# Substitutions in a minibinder against an enoyl-CoA hydratase/isomerase

The surface this binder covers combines exposed hydrophobic side chains with polar and charged loops. It belongs to an enoyl-CoA hydratase/isomerase from the Terrabacteria group. All structures here are modeled, so every effect on binding is a prediction rather than a measurement.

Target sequence: MTTQAPAYFTAFENLAMSRTDSGVLTVRFHTDGGPATFTGRTHTDFPRALFEIGEDRDNRVLVLTGTGDRFMTEIDGASLGAITKPAEWDRTLAEGRRVLQRLVDLEMPVIAAVNGPVSVHSEYALLADIVLAADTTVFSDFPHLTFGIVPGDGIQIAWEEALGVNRARHLALTQGSFTAEQAERWGAVAEVLPLEEVLPRALRLAEDLAARPLLLTRYLAVTLRQRISRRMAEALQTGMALEGLTAADLAHQG

Starting binder, 64 residues: MTFNKLINELLFEAVNPDVRRFLQSKRVEIMAFLGRLGEGEATEEEEKEFVDKLIEEYKKYLSR

A model of the two together, with the target as the first chain:
């Protein structure tokens, strides 16, 4: 069967998409073909992309990756709007809730091919079913606490689930980071590899999954994610609200 | 240099606790200016002035 690439493959300027004949969809975060800068457009577009990806039954497995030698290390904060104003935060909260709920509810396996450092939105990788990381990878979240904002956008849930309660609290409260080797030792990362081997390995695992029966892989994704799906539904909106409150408080600290 | 470029460069170096402490000490000013940029309420000249001043303060911080 021969089909044209779906229209949504080219609808999102920071999300490069390609799919194999077997239904392995790769989504690569990028800015103009190079390493990604996270923007307000990305924040709006990624949940929209996840909706389209989920509705397209030709997709069997999702592979998420970055470009070059880093997954996501830059943010254009001004592009997010006036986030210290509650009325503007309302949009950010709605988009932020949608993106993570849609990610953890996606009815296909998700593999993260982490191609180096992640200091912005590491939850996009750590919530995947299988996480592979380059040996150069460092996971961190410096912007939130550095600028006096509670990390409530889902990173707090993802770190707790991936690292355990005690490690997540310790690292968040001390603004710590963790390496690929630590993440593998702690069970947050399945395999640590040289950078050039990460995406090829992810694609091999994805092709193996795509070769299995359709309903097995779809329902395996659902079954294995029931806990994290409930956690997102229970806690994400509160986290976003508390983040917004601390962002709003900055206007009164001067 | 733009505001965005400066902030990302400092955040890249924020594994160093001294860089984090500098950014924390300027968080109110930085976040206020970011808000003005996000609303389109800052001119290119105002951005340059803010960036130049922040760079000067950072250099003084490093030399203390």
């Amino acid at each position: 069967m021969t089909t044209q690439a779906p229209a949504y493959f080219t609808a999102f300027e920071n999300l490069a998409m390609s799919r194999t004949d077997s239904g392995v969809l790769t989504v690569r975060f990028h800015t103009d073909g190079g390493p990604a800068t996270f923007t307000g457009r990305t924040h709006t577009d990624f949940p929209r992309a996840l909706f389209e990806i989920g509705e397209d039954r030709d997709n069997r497995v999702l592979v998420l990756t970055g470009t070059g030698d880093r997954f996501m290390t830059e943010i254009d904060g001004a592009s997010l709007g006036a986030i210290t104003k509650p009325a503007e935060w309302d949009r950010t909260l709605a988009e932020g809730r949608r993106v993570l709920q849609r990610l953890v509810d996606l009815e296909m396996p998700v593999i993260a091919a982490v191609n180096g450092p992640v200091s912005v939105h590491s939850e996009y990788a750590l919530l995947a079913d299988i996480v592979l990381a380059a040996d150069t990878t460092v996971f961190s979240d410096f912007p939130h606490l550095t600028f006096g904002i509670v990390p409530g956008d889902g990173i707090q849930i993802a770190w707790e689930e991936a690292l355990g309660v005690n490690r997540a609290r310790h690292l968040a409260l001390t603004q710590g980071s963790f390496t690929a080797e630590q993440a593998e030792r702690w069970g947050a990362v399945a395999e640590v590899l040289p950078l050039e081997e990460v995406l090829p390995r992810a694609l091999r695992l994805a092709e193996d999954l795509a070769a299995r029966p359709l309903l097995l892989t779809r329902y395996l994704a659902v079954t294995l994610r029931q806990r994290i799906s409930r956690r997102m539904a229970e806690a994400l909106q509160t986290g976003m609200a508390l983040e917004g409150l601390t962002a709003a408080d900055l206007a009164h600290q001067g | 240099m733009t505001f965005n470029k400066l902030i990302n460069e400092l955040l890249f170096e924020a594994v160093n606790p001294d860089v984090r402490r500098f950014l924390q000490s300027k968080r109110v000013e930085i976040m206020a200016f970011l808000g003005r940029l996000g609303e389109g309420e800052a001119t290119e000249e105002e951005e340059k002035e803010f960036v130049d001043k922040l760079i000067e303060e950072y250099k003084k911080y490093l030399s203390r």

The binder's first two helices lie across target F142, P143 and F147 and reach the stretch from E74 to K85. Each trial modifies the running best, initially the starting binder, and is compared with it.

## Trial 1

With A to L at position 14, R to P at position 20 and L to I at position 23, predicted affinity falls sharply. These residues originally cover target F142, T146, F147 and Q175, but the variant has no reliable placement. Proline may disturb helix 2, although any of the three could be responsible.

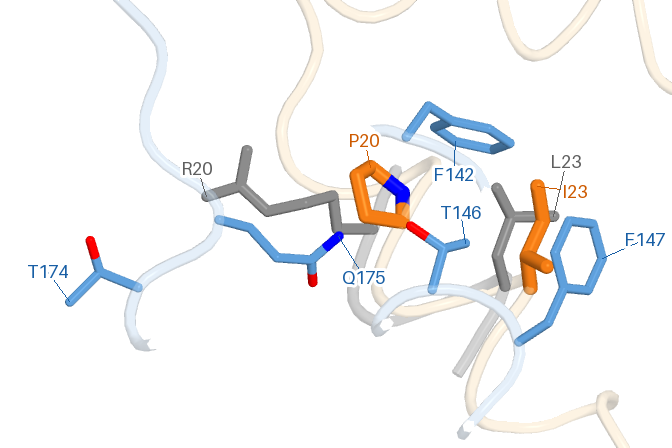
Binder positions 20 (R to P) and 23 (L to I) near target F142, T146 and F147, with old side chains gray, new ones orange and target residues blue. Dashes in these pictures mark polar contacts in a single prediction; some don't hold up in repeat predictions, and the text doesn't count them.

## Trial 2

The binder is altered by L to Q at position 34, in helix 2. Its predicted grip tightens, making this the running best. Both side chains rest against target G77 and A78, so the contacts leave the gain unexplained. An amide may suit the accessible backbone of these small residues.

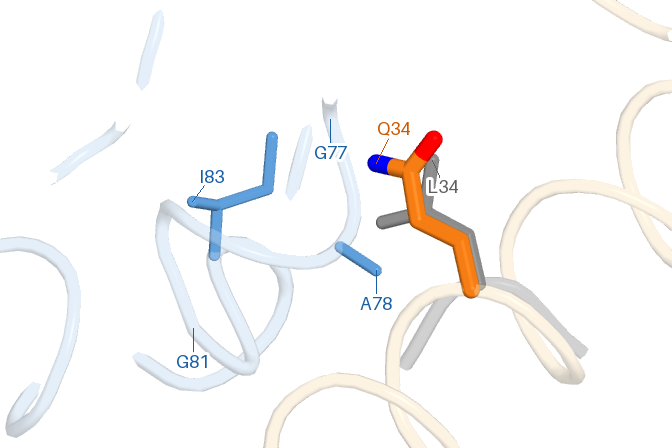
L to Q at binder position 34, beside target G77 and A78.

## Trial 3

Given F to L at position 3, N to T at position 4 and R to A at position 27, the model expects diminished binding. In helix 1, position 3 stays off the target and T4 adds a hydrogen bond to target D76. In helix 2, alanine retains target F147 but loses arginine's contact with L250 and hydrogen bond to Q253, the likeliest cost.

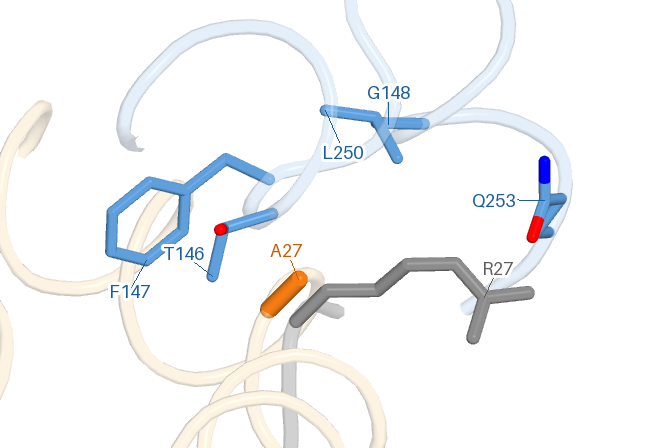
R to A at binder position 27, near target F147, L250 and Q253.

## Trial 4

With L to Q at position 11 and L to K at position 23, predicted affinity drops steeply. In helix 1, Q11 exchanges target P143 and F147 for F142. Binder K23 adds a hydrogen bond to target T146, but polar groups probably fit this hydrophobic patch poorly.

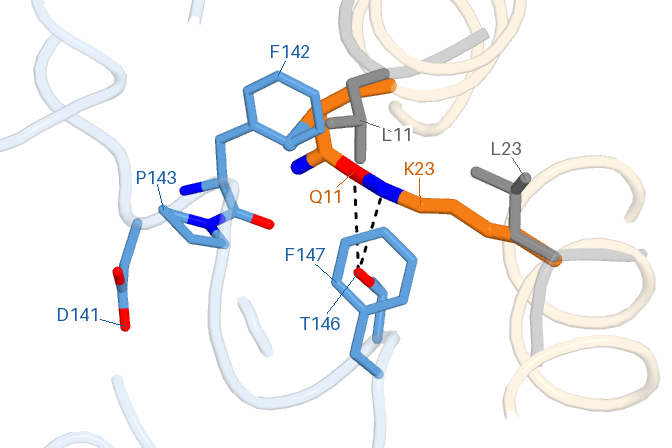
Binder positions 11 (L to Q) and 23 (L to K), near target F142, P143 and F147.

## Trial 5

The binder is altered by L to M at position 11. Its modeled grip stays about the same, and the running best stands. Methionine, also hydrophobic, preserves the packing against target P143 and F147.

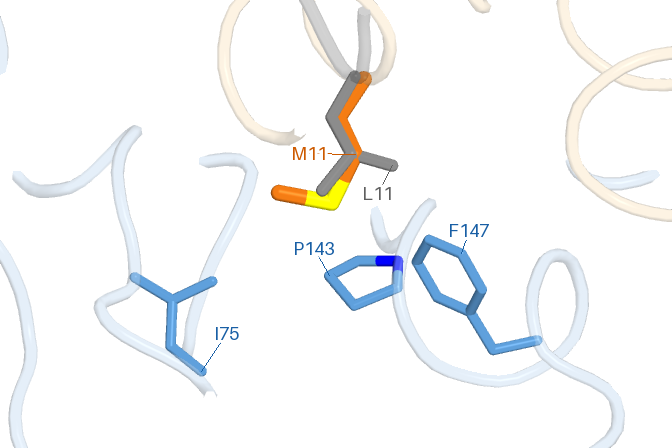
L to M at binder position 11, beside target P143 and F147.

## Trial 6

Given N to R at position 4, L to M at position 23 and Q to Y at position 34, the model expects greatly diminished binding. All three keep their partners, and Y34 also reaches target F147, while binder I7 loses that ring. Crowding by tyrosine is possible, but the contacts identify no clear cause.

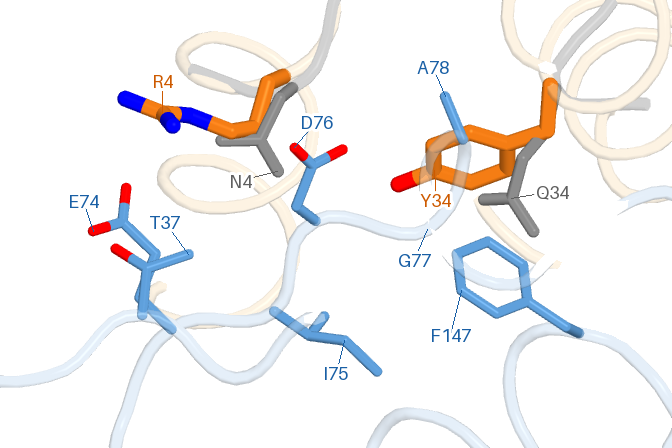
Binder positions 4 (N to R) and 34 (Q to Y), near target D76, G77 and F147.

## Trial 7

With R to H at position 27 and I to V at position 30, predicted affinity falls. Both helix 2 residues still touch target F147. Histidine keeps the hydrogen bond to target Q253 but misses L250, suggesting that shorter side chains cover this region less well.

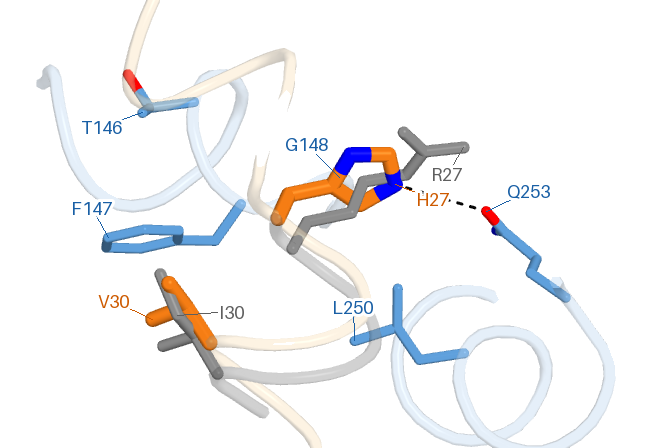
Binder positions 27 (R to H) and 30 (I to V), near target F147, L250 and Q253.

## Trial 8

The binder is altered by N to K at position 8, in helix 1. Its predicted grip loosens greatly. Lysine forms a salt bridge with target E74 but gives up asparagine's hydrogen bond to the I75 backbone. An exposed charge pair apparently cannot replace that bond.

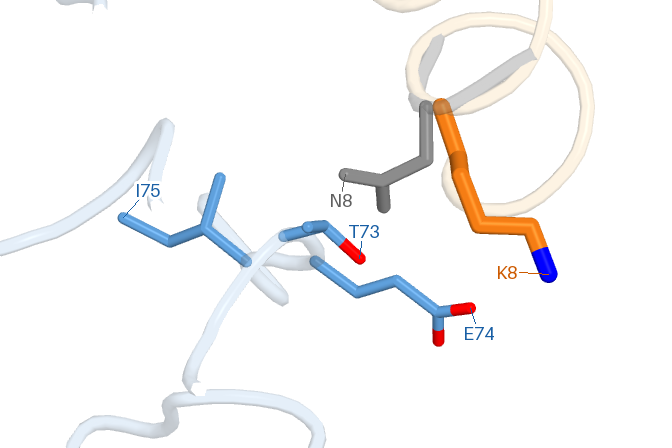
N to K at binder position 8, beside target E74 and I75.

## Trial 9

Given N to T at position 4 and M to I at position 31, the model expects improved binding, and both enter the running best. Threonine adds a hydrogen bond to target D76. In helix 2, isoleucine keeps methionine's hydrophobic partners, target I83, F147 and L250. Either substitution could supply the gain.

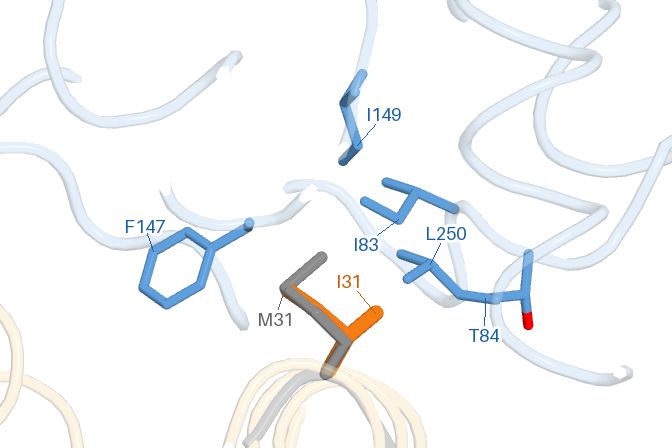
M to I at binder position 31, among target I83, F147 and L250.

## Trial 10

With N to D at position 8 and I to V at position 31, predicted affinity declines. Aspartate preserves the backbone bond to target I75 but brings a negative charge near E74. Valine keeps isoleucine's partners with less bulk. Repulsion and looser packing may both contribute.

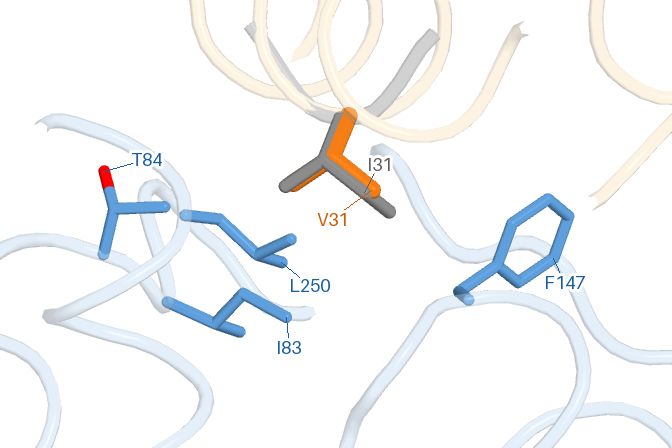
I to V at binder position 31, among target I83, F147 and L250.

## Trial 11

The binder is altered by L to M at position 11, I to M at position 31 and L to I at position 54. Its modeled grip is essentially unchanged, so none is adopted. Position 11 loses target F142, position 31 keeps its partners, and position 54, in helix 3, stays off the interface. These hydrophobic exchanges appear tolerated together.

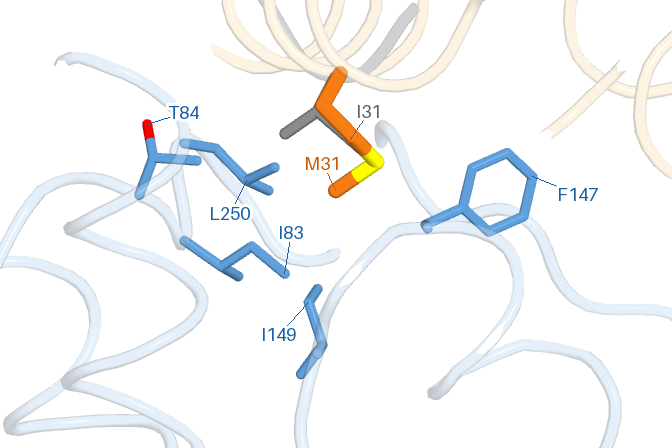
I to M at binder position 31, among target I83, F147 and L250.

## Trial 12

Given L to M at position 11, V to P at position 15 and K to R at position 26, the model expects improved binding, and all three join the running best. M11 adds target T146 to F142, P143 and F147. P15 keeps valine's contact with target F142 and may stiffen the loop between helices 1 and 2, while R26 makes no lasting contact. Binder R20 gains packing on target F142 and a hydrogen bond to Q175, though I7 and L23 lose F147. No single substitution can be credited.

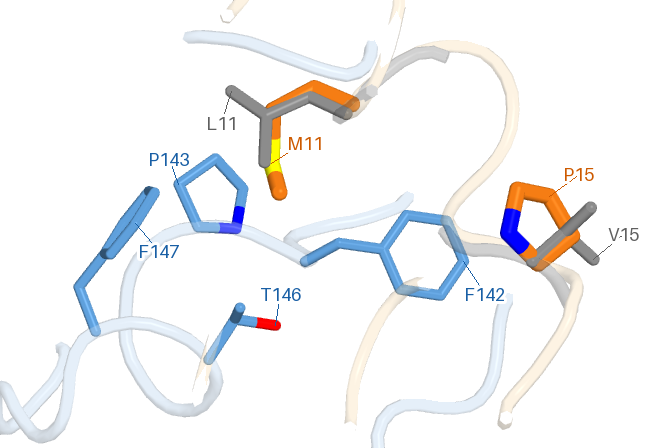
Binder positions 11 (L to M) and 15 (V to P), near target F142, P143 and F147.

## Trial 13

With A to V at position 14 and E to F at position 39, predicted affinity falls sharply. At the end of helix 2, phenylalanine sits against target K85 and E88 without glutamate's salt bridge to K85. Binder V14 still touches target F142, but R20 loses both that ring and its bond to Q175. Either substitution could be costly.

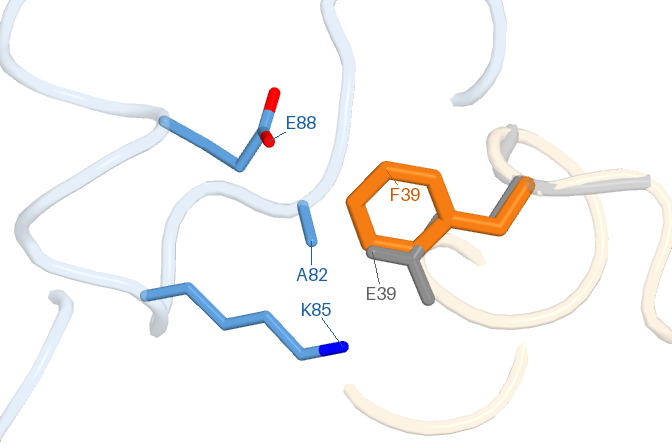
E to F at binder position 39, near target A82, K85 and E88.

## Trial 14

The binder is altered by I to T at position 31, Q to N at position 34 and L to Q at position 37, all in helix 2. Its predicted grip loosens greatly. Binder Q34 now hydrogen-bonds to the target G77 backbone; N34 keeps that bond and adds one to A78, which position 37 still touches. Threonine, however, loses target I83 and F147, and this lost hydrophobic packing plausibly dominates.

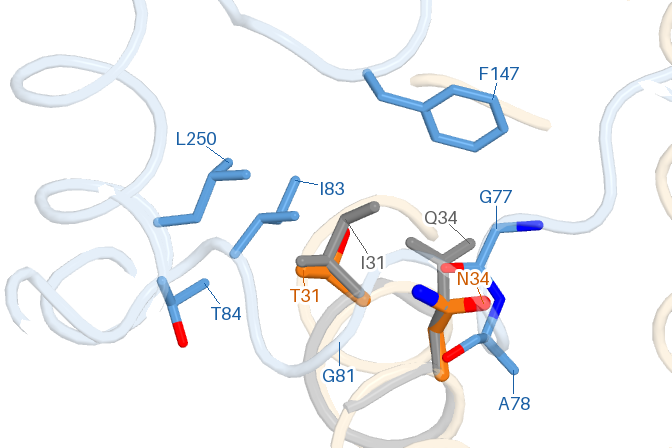
Binder positions 31 (I to T) and 34 (Q to N), near target G77, A78, I83 and F147.

## Trial 15

Given I to A at position 31 and E to R at position 39, the model expects greatly diminished binding. Alanine loses target I83 and F147 and only grazes L250. Arginine replaces the salt bridge to target K85 with a pairing of positive charges. Both changes look unfavorable.

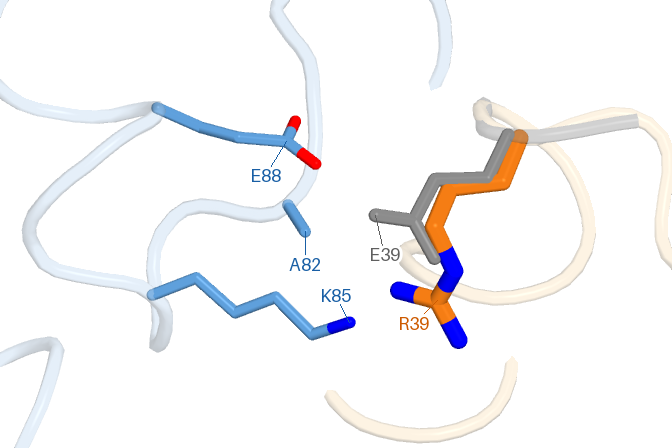
E to R at binder position 39, near target K85 and E88.

## Trial 16

With A to F at position 14 and V to D at position 28, predicted affinity drops steeply. At the end of helix 1, phenylalanine reaches beyond target F142 to T146 and Q175, while binder M11 loses T146 and F147 and P15 loses F142. The ring may displace its neighbors. In helix 2, D28 also gives up valine's contact with target Q253.

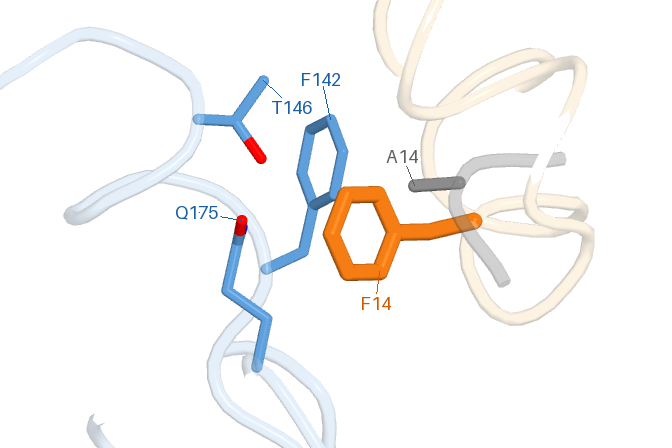
A to F at binder position 14, near target F142, T146 and Q175.

## Trial 17

The binder is altered by N to K at position 8, now in the updated running best. Its predicted grip again loosens greatly. Lysine bonds to target T37 and E74 but loses the I75 backbone, and binder M11 slips off target P143, T146 and F147. Asparagine may help hold helix 1 in register.

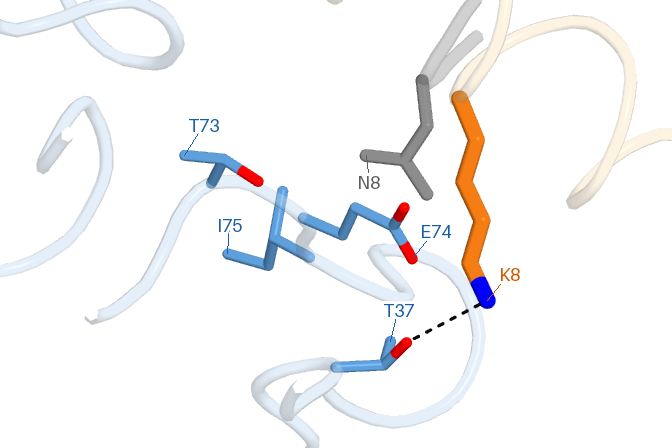
N to K at binder position 8, near target T37, E74 and I75.

## What the predictions favor

The best design comes from trial 12 and carries T4, M11, P15, R26, I31 and Q34. Its interface is modeled with confidence, and it is predicted to bind far better than the starting binder.

Final sequence: MTFTKLINELMFEAPNPDVRRFLQSRRVEIIAFQGRLGEGEATEEEEKEFVDKLIEEYKKYLSR

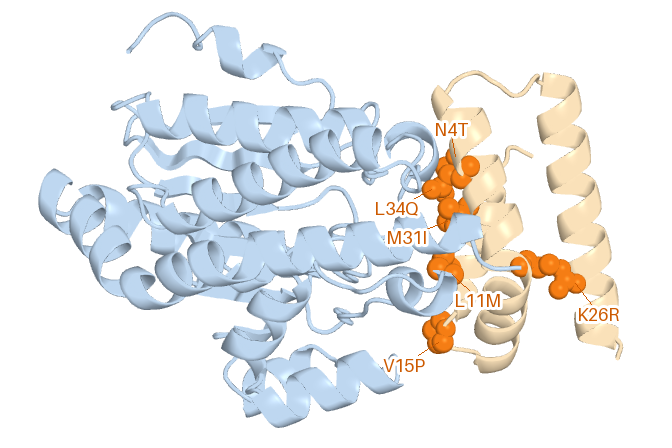
The final complex, with the target pale blue, the binder pale orange and side chains that differ from the start as orange spheres.

The predictions favor hydrophobic coverage of target F142, P143, F147, I83 and L250, using leucine or methionine at binder position 11 and isoleucine or methionine at 31, supported by L23 and I30. A small residue at 14 appears to leave room for this packing.

Around that center, the favored binder residues are polar: N8 for the target I75 backbone, Q34 for G77, T4 for D76, E39 for K85, and the long R20 and R27 for Q175 and Q253. Only the preferences at 8 and 34, and the tolerance at 11, rest on single substitutions.

The predictions argue most directly against lysine at binder position 8. Combined substitutions also caution against polar residues at 11, small or polar ones at 31, bulk at 14, proline at 20, shortening at 27 and losing the negative charge at 39.